An isoleucine in a loop of the target, a DUF2267 domain-containing protein from Streptomyces, marks the site considered here: framework and CDR3 side chains of the starting nanobody gather around it, while CDR1 and CDR2 lie against the adjoining helices. All structures and binding effects below are computed predictions, and none comes from experiment.

Target sequence: MTFEQLLEKVRYEGAYPARAQAEEVVHAVLAAFGRQLTGDEHVELTARLPQEAAVSFTTEIPAIEPLTGWGFVKDLASHTGGTAATTRWDTGTVLRVVAQLAGEELISRSIVQLPWLRTAVRPR

Starting nanobody: DVQLVESGGGLVQPGGSLRLSCAASESLASIKLLAWYRQGPGEQRELVAVIVGDDFELYADSVKGRFTISRDNAKNMVYLLMSNLRPEDTAVYYCNRLTRSPWGQGTQVTVSS

The predicted pose of the binder on its target:
């Protein structure tokens, strides 16, 4: 899957009005997700993403303290200026599309500590 | 904990080249992902390049085509070859294995005429 195909899938599934908005959402969610992962899951996902997404996912090193699911939503919302509701929607949309691309098992392992994300990434 | 020590920074004129080094305290053969980051004056730290395994490389758009990341497992070294340097490349450069460890001291690169 190319980055363009990933963006169009995110735009459609998230009901975003334009490609530019879907792109911003993808970058923000992946950067926040990358701050939470270490070890093999980070390495595996980096290698399975389109290059543009992998750069966003690797933009920052993982945080010293991992966040809870609610802490994750707050952290992402503070970076984007969104509400908790839009942030949960954005996160679920991006991670569901990434799970289709990179593998549902990998995403499931990556979010085991983040219960809110498991709910958000379930099929709709 | 694996310690990573950056070196090779310095003052260089625009258009010049430098090679940064990152020395690991343990065998790099077991470390799958290594990355260079940089932080310019008054700016946030940003990704520069990533190497996964021996041959999968990623670059930030701002450095693509000018910088090359590489590793030498026998010497426990990771390198960043920087070419055609610009004033905006001025920063402290850090290497990291994407763990929850603190950043190292970094190495200063200054690009000025």
């Amino acid at each position: 899957m190319t980055f363009e195909q990933l963006l169009e899938k995110v735009r459609y599934e998230g009901a975003y009005p334009a490609r530019a908005q879907a792109e911003e959402v993808v970058h923000a969610v992946l950067a926040a997700f990358g701050r939470q992962l270490t070890g093999d899951e980070h390495v595996e996902l980096t290698a399975r993403l389109p290059q543009e997404a992998a750069v966003s996912f690797t933009t920052e090193i993982p945080a010293i303290e991992p966040l809870t699911g609610w802490g994750f939503v707050k952290d992402l919302a503070s970076h984007t200026g969104g509400t908790a509701a839009t942030t949960r929607w954005d996160t679920g949309t991006v991670l569901r599309v990434v799970a289709q691309l990179a593998g549902e098992e990998l995403i499931s392992r990556s979010i085991v500590q983040l219960p809110w994300l498991r709910t958000a990434v379930r099929p709709r | 904990d694996v310690q990573l020590v950056e070196s090779g920074g310095g003052l260089v004129q625009p258009g010049g080249s430098l090679r940064l080094s990152c020395a690991a305290s343990e065998s790099l053969a077991s470390i799958k992902l290594l990355a260079w980051y940089r932080q310019g004056p008054g700016e946030q730290r940003e990704l520069v390049a990533v190497i996964v395994g021996d041959d999968f490389e990623l670059y930030a758009d701002s450095v693509k085509g000018r910088f090359t990341i590489s590793r030498d497992n026998a010497k426990n070294m990771v390198y960043l070859l920087m070419s055609n340097l610009r004033p905006e490349d001025t920063a402290v450069y850090y290497c990291n294995r994407l763990t929850r460890s603190p950043w190292g001291q970094g190495t200063q690169v200054t690009v000025s005429s």

Numbering is sequential along each chain, with no antibody scheme. Residues belong to the binder unless assigned to the target. Each design is made from and compared with the baseline, the best design so far.

Design 1 combines L98V and R100Y in CDR3. L98 rests against target H42, T58, I61 and P62, while R100 lies along the target loop and hydrogen-bonds to target Q36, T38 and A63. The result is a poorer predicted binder. No reliable pose emerges, so the shorter aliphatic chain and the lost guanidinium group are both possible causes.

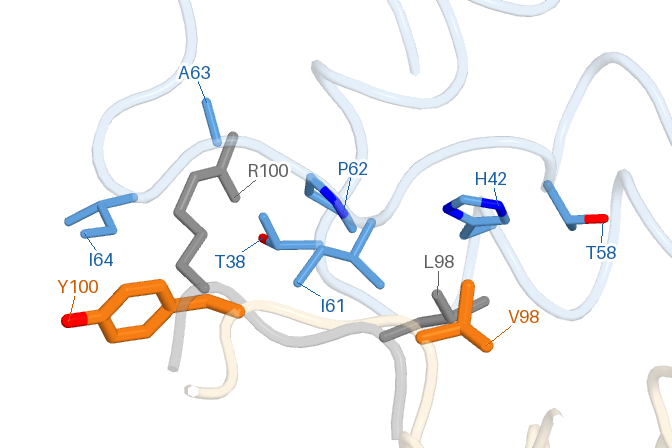
L98V and R100Y beside target T38, H42, T58 and I61 to I64, with old side chains in gray, new ones in orange and target residues in blue. Dashes in these pictures mark polar contacts in a single prediction; the text counts only contacts that most of the models share.

Design 2 makes K32Y and T99V. K32 in CDR1 forms a salt bridge with target D40 and touches target V43; T99 in CDR3 only grazes target I61 and P62. This is a far poorer predicted binder, and its placement is uncertain. Tyrosine cannot keep the charge pair, which may contribute.

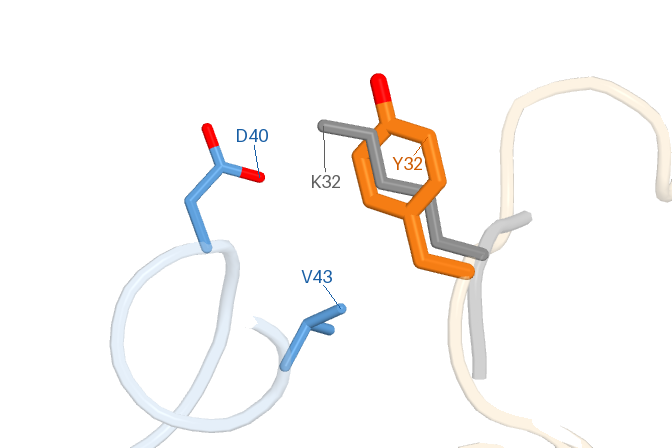
K32Y near target D40 and V43, overlaid on the baseline pose.

In design 3, L58F replaces a CDR2 leucine lying against target Q51 and A54, and S101D replaces a CDR3 serine that brushes target I61. Together they give a much poorer predicted binder with no dependable pose. Either ring bulk against the helix or charge near the isoleucine could be responsible.

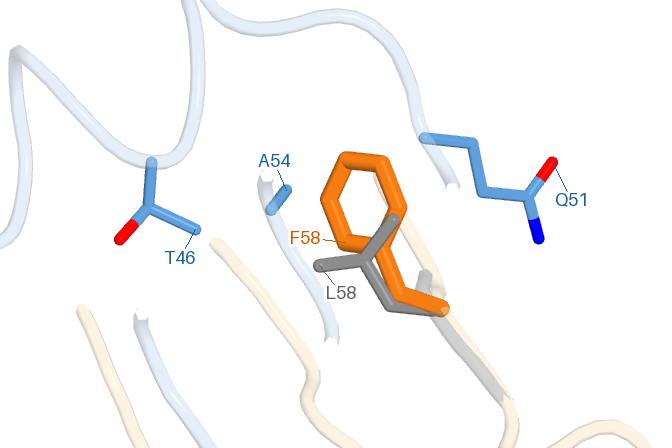
L58F superposed on the baseline pose, with target T46, Q51 and A54.

Design 4 carries only L33Y, at a CDR1 position nestled against target V43 and T46. It is a far poorer predicted binder. Its contacts cannot be assigned with confidence, but a rigid phenol may be too large for the space leucine occupies on this helix.

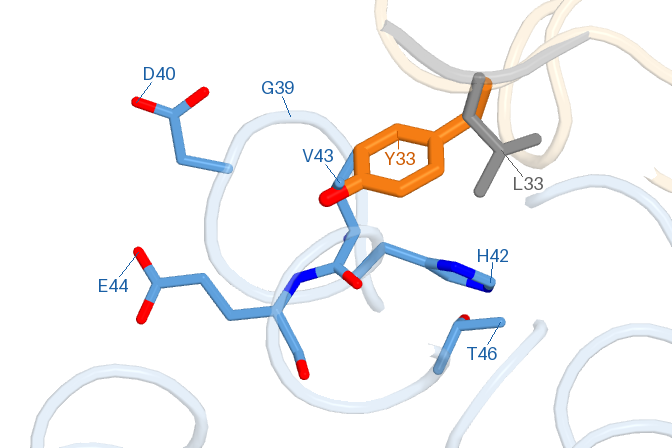
L33Y placed on the baseline pose, among target D40, H42, V43 and T46.

Design 5 pairs V50T with R100Y. V50 in CDR2 has marginal contact with target T58, and R100 spans target T38 and the loop around target A63. A poorer predicted binder results. With no settled pose, the added hydroxyl at 50 cannot be separated from the loss of arginine's hydrogen bonds.

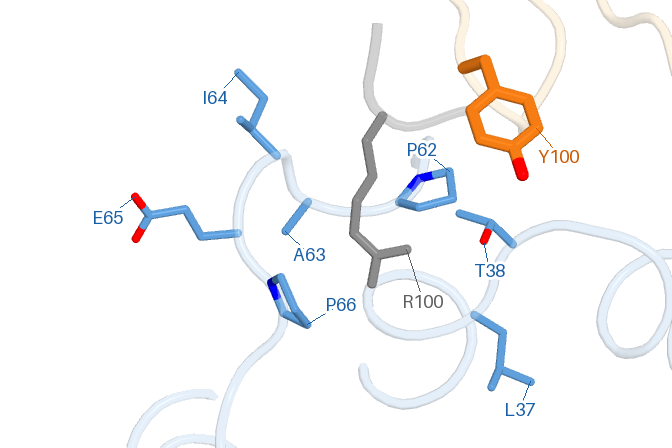
R100Y overlaid on the baseline pose, with target T38 and P62 to P66.

Design 6 applies R100K and S101L to that same arginine and to the serine skimming target I61. The pair makes a poorer predicted binder whose orientation is unresolved. Keeping a positive charge at 100 appears insufficient here, although the larger residue at 101 may be the cause.

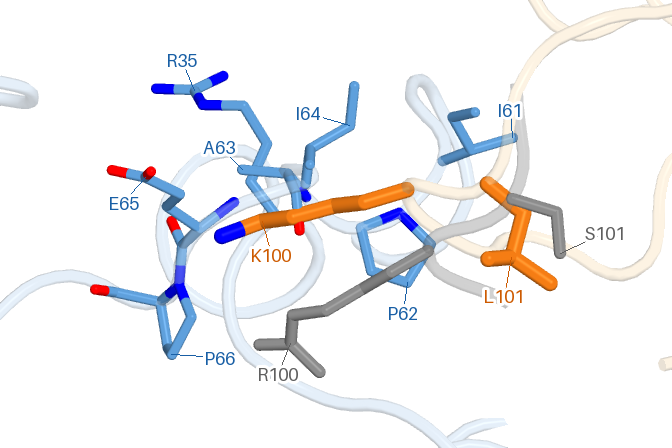
R100K and S101L set on the baseline pose, beside target R35 and I61 to P66.

In design 7, the single edit L58S shortens the side chain covering target Q51 and A54. The design is a poorer predicted binder. No trustworthy pose is available, but serine probably offers too little nonpolar surface to cover this patch of helix.

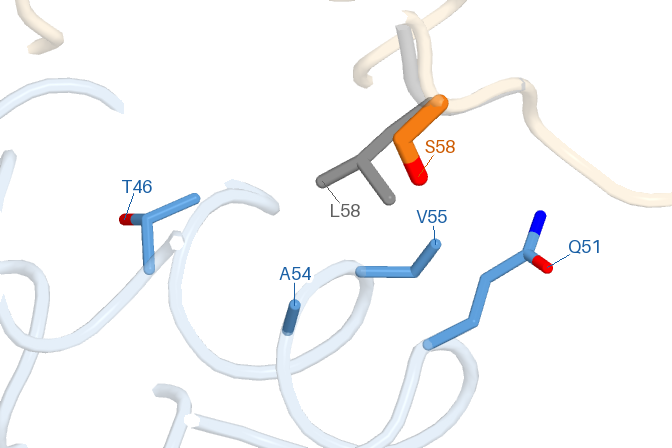
L58S superposed on the baseline pose, near target Q51, A54 and V55.

Design 8 introduces V52F in CDR2, where valine lightly touches target V43 and T46. This yields a much poorer predicted binder that cannot be placed reliably. The ring may crowd the helix, since light contact need not mean spare room.

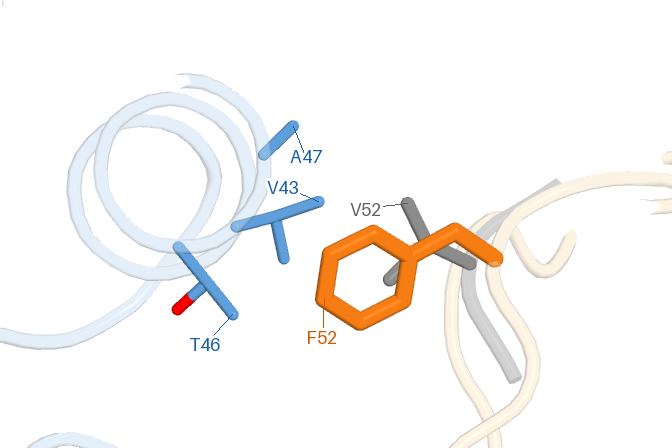
V52F with target V43, T46 and A47.

Design 9 joins F56K and T99D. F56 in CDR2 leans on target A47, and T99 sits at the margin of target I61 and P62. The design is a better predicted binder and becomes the baseline. K56 still touches target A47 and adds hydrogen bonds to the backbone of target A47 and L49. D99 merely grazes target T38 and G39, while L33 gains contact with target H42. Lysine's ammonium group plausibly suits exposed carbonyls at a helix end, though neither edit is tested alone.

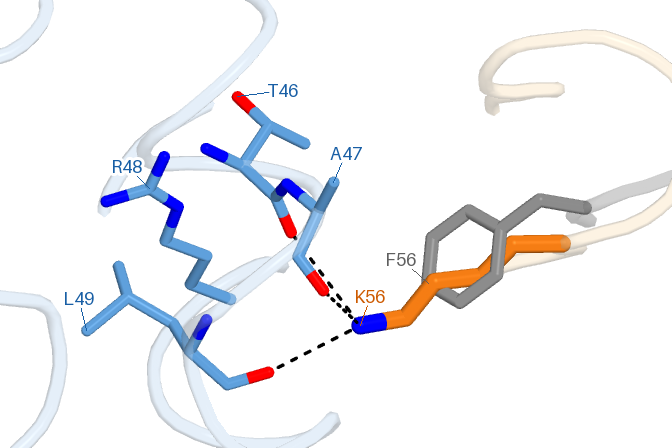
F56K beside target T46, A47, R48 and L49.

Design 10 makes Y59W in CDR2 and N96I in CDR3. Y59 skims target Q51 and V55, and N96 abuts target I61. The outcome is a poorer predicted binder. W59 now rests on target Q51 and I96 stays against target I61, but L98 loses target H42, and R100 loses both its packing with target T38 and its bond to the target A63 backbone. The new side chains may shift CDR3.

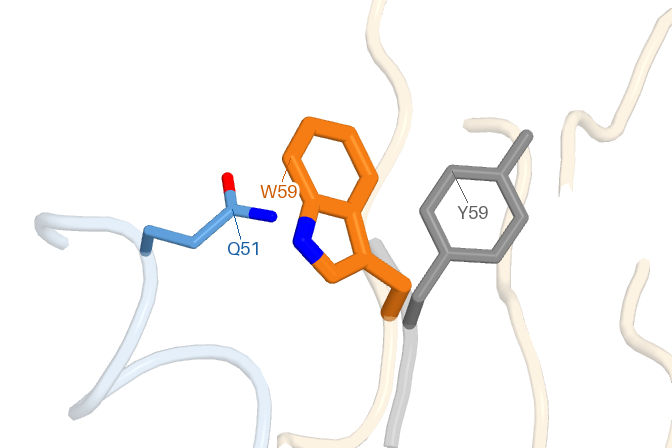
Y59W next to target Q51.

Design 11 combines K56Y and R100Y. K56 bonds to the backbone of target A47 and L49, and R100 to that of target A63 while covering the surrounding loop. This is a poorer predicted binder. Y56 scarcely reaches the target, Y100 touches only target T38 and I64, and L33 loses target H42. Neither tyrosine reproduces the backbone hydrogen bonds, a likely source of the decline.

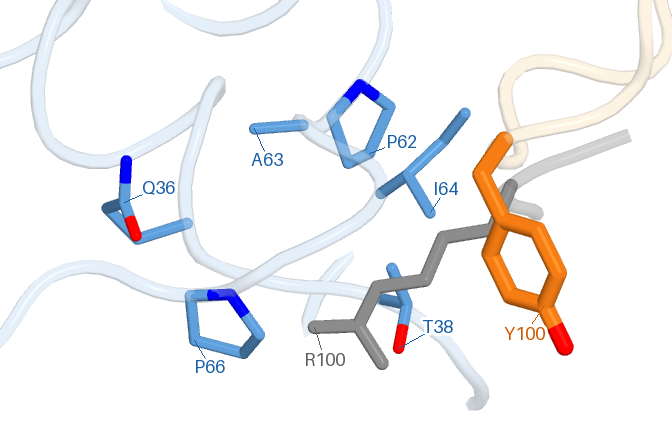
R100Y with target T38, P62, A63, I64 and P66.

In design 12, L98G removes a side chain lying on target H42, T58 and I61, and R100N shortens one stretched over target T38, P62 to I64 and P66. A better predicted binder results, and both edits are carried forward. G98 only brushes target H42 and P62, N100 rests on target I64, and L33 loses target H42. These sparser contacts do not explain the gain; glycine may let CDR3 adopt a less strained shape.

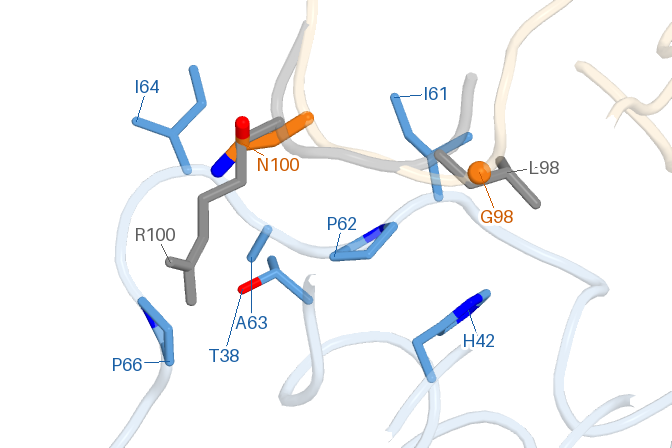
L98G and R100N near target T38, H42 and I61 to I64.

Design 13 adds G53S at a CDR2 position with no consistent target contact. It is a better predicted binder and takes over as the baseline. S53 makes only faint contact with target A47, so the benefit may be indirect, perhaps because serine restricts the flexibility of CDR2.

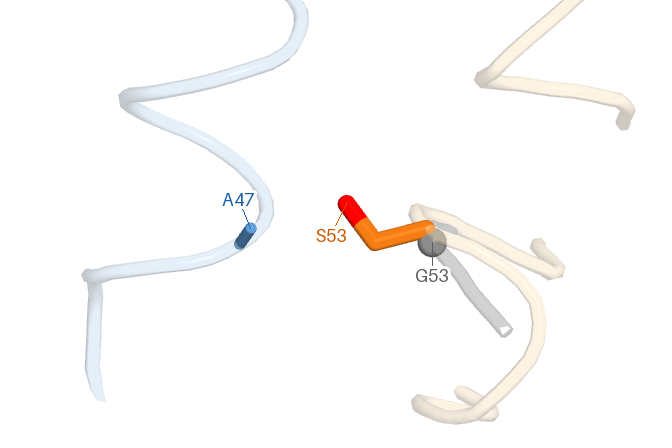
G53S beside target A47.

Design 14 pairs L33N with N100I. L33 sits on target V43 and T46, and in this baseline N100 touches target I64 and hydrogen-bonds to the target A63 backbone. The edits produce a far poorer predicted binder without a reliable pose. Each reverses the local chemistry, placing an amide at a largely nonpolar contact and a hydrocarbon at a hydrogen-bonding one, and either could matter.

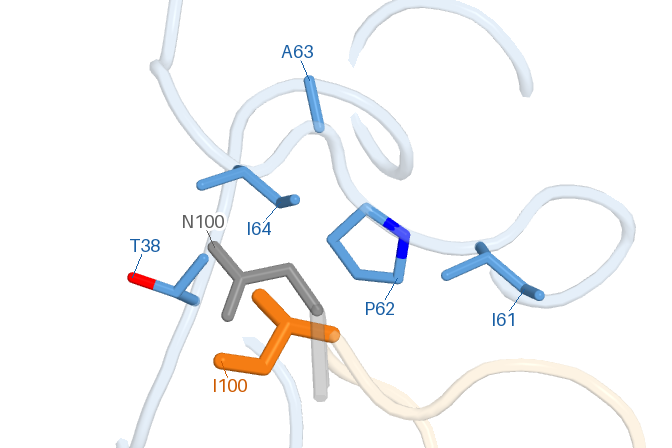
N100I with target T38 and I61 to I64.

Design 15 makes V52I alone, where valine now lies against target T46 and A47. It is a much poorer predicted binder. I52 touches the same residues, so the contacts give no explanation. Taken with V52F, the result suggests a tight limit on size here.

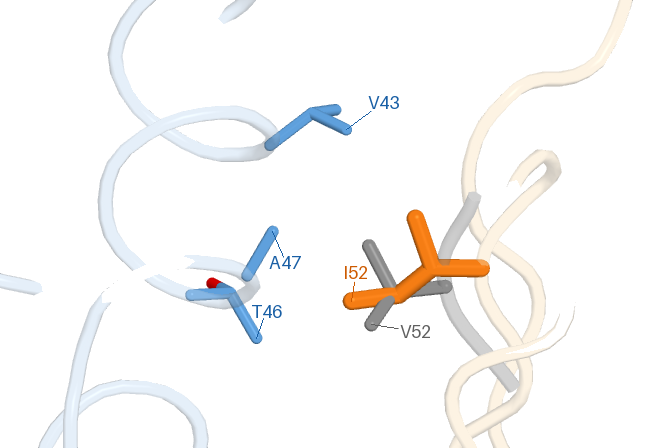
V52I against target V43, T46 and A47.

In design 16, L33Q alters the leucine on target V43 and T46, and D99L alters an aspartate now grazing target I61 and P62. The combination is a far poorer predicted binder. Yet Q33 keeps target V43 and hydrogen-bonds to target T46, L99 meets target T38, H42 and V43, and N100 gains target T38. The added contacts do not account for the loss; partly burying a polar amide is one possible cost.

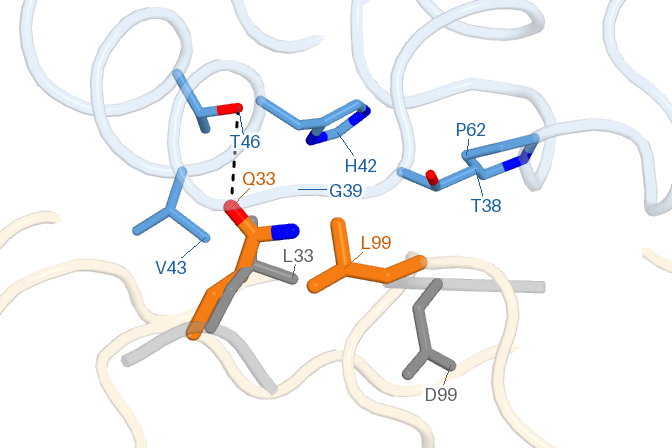
L33Q and D99L among target T38, H42, V43 and T46.

Design 17 combines L33F with E57S. L33 contacts target V43 and T46, and E57 in CDR2 hydrogen-bonds through its backbone to target Q51. This gives a poorer predicted binder. F33 keeps target T46 but trades target V43 for target H42 and T58. S57 has no persistent contact, and K56 loses a bond to the target T46 backbone. CDR2 may sit less snugly, through either edit.

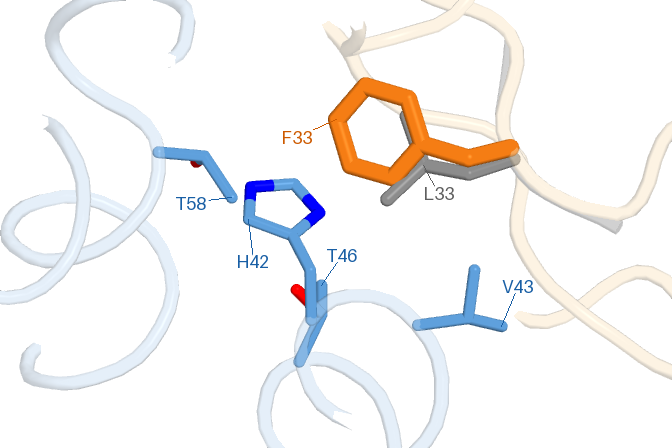
L33F with target H42, V43, T46 and T58.

The best design overall is design 13, which carries G53S, F56K, L98G, T99D and R100N. It is a far better predicted binder than the starting nanobody, although confidence in its modelled interface is only moderate.

Final nanobody: DVQLVESGGGLVQPGGSLRLSCAASESLASIKLLAWYRQGPGEQRELVAVIVSDDKELYADSVKGRFTISRDNAKNMVYLLMSNLRPEDTAVYYCNRGDNSPWGQGTQVTVSS

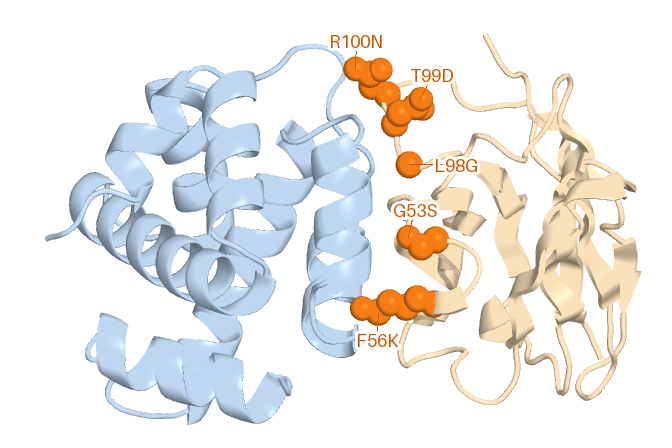
The whole final complex, with the target in pale blue, the binder in pale orange and side chains that differ from the start as orange spheres.

Against this target, the predictions favor aliphatic side chains of moderate size on the helices: L33 on target V43 and T46, V52 on target T46 and A47, and L58 on target Q51 and A54. Framework residues, never varied here, extend that surface. Y37 and W103 meet target I61, Y37 also bonds to the target T58 backbone, and L47 covers target V55 and T58.

Around this core, the predictions favor polar groups that reach the target backbone, with K56 at target T46, A47 and L49, and N100 at target A63. The backbone of E57 adds a bond to target Q51. Serine is preferred to glycine at 53, whereas K56, G98, D99 and N100 are supported only through paired edits.

The predictions argue against enlarging 52, placing tyrosine at 33 or reducing 58 to serine. Less directly, paired edits disfavor phenylalanine or amides at 33, tyrosine at 32, 56 or 100, phenylalanine at 58, and aliphatic residues at 99 or 100. Additional contact alone is a poor guide to predicted binding at this site, where side-chain size and well-placed hydrogen bonds appear to matter more.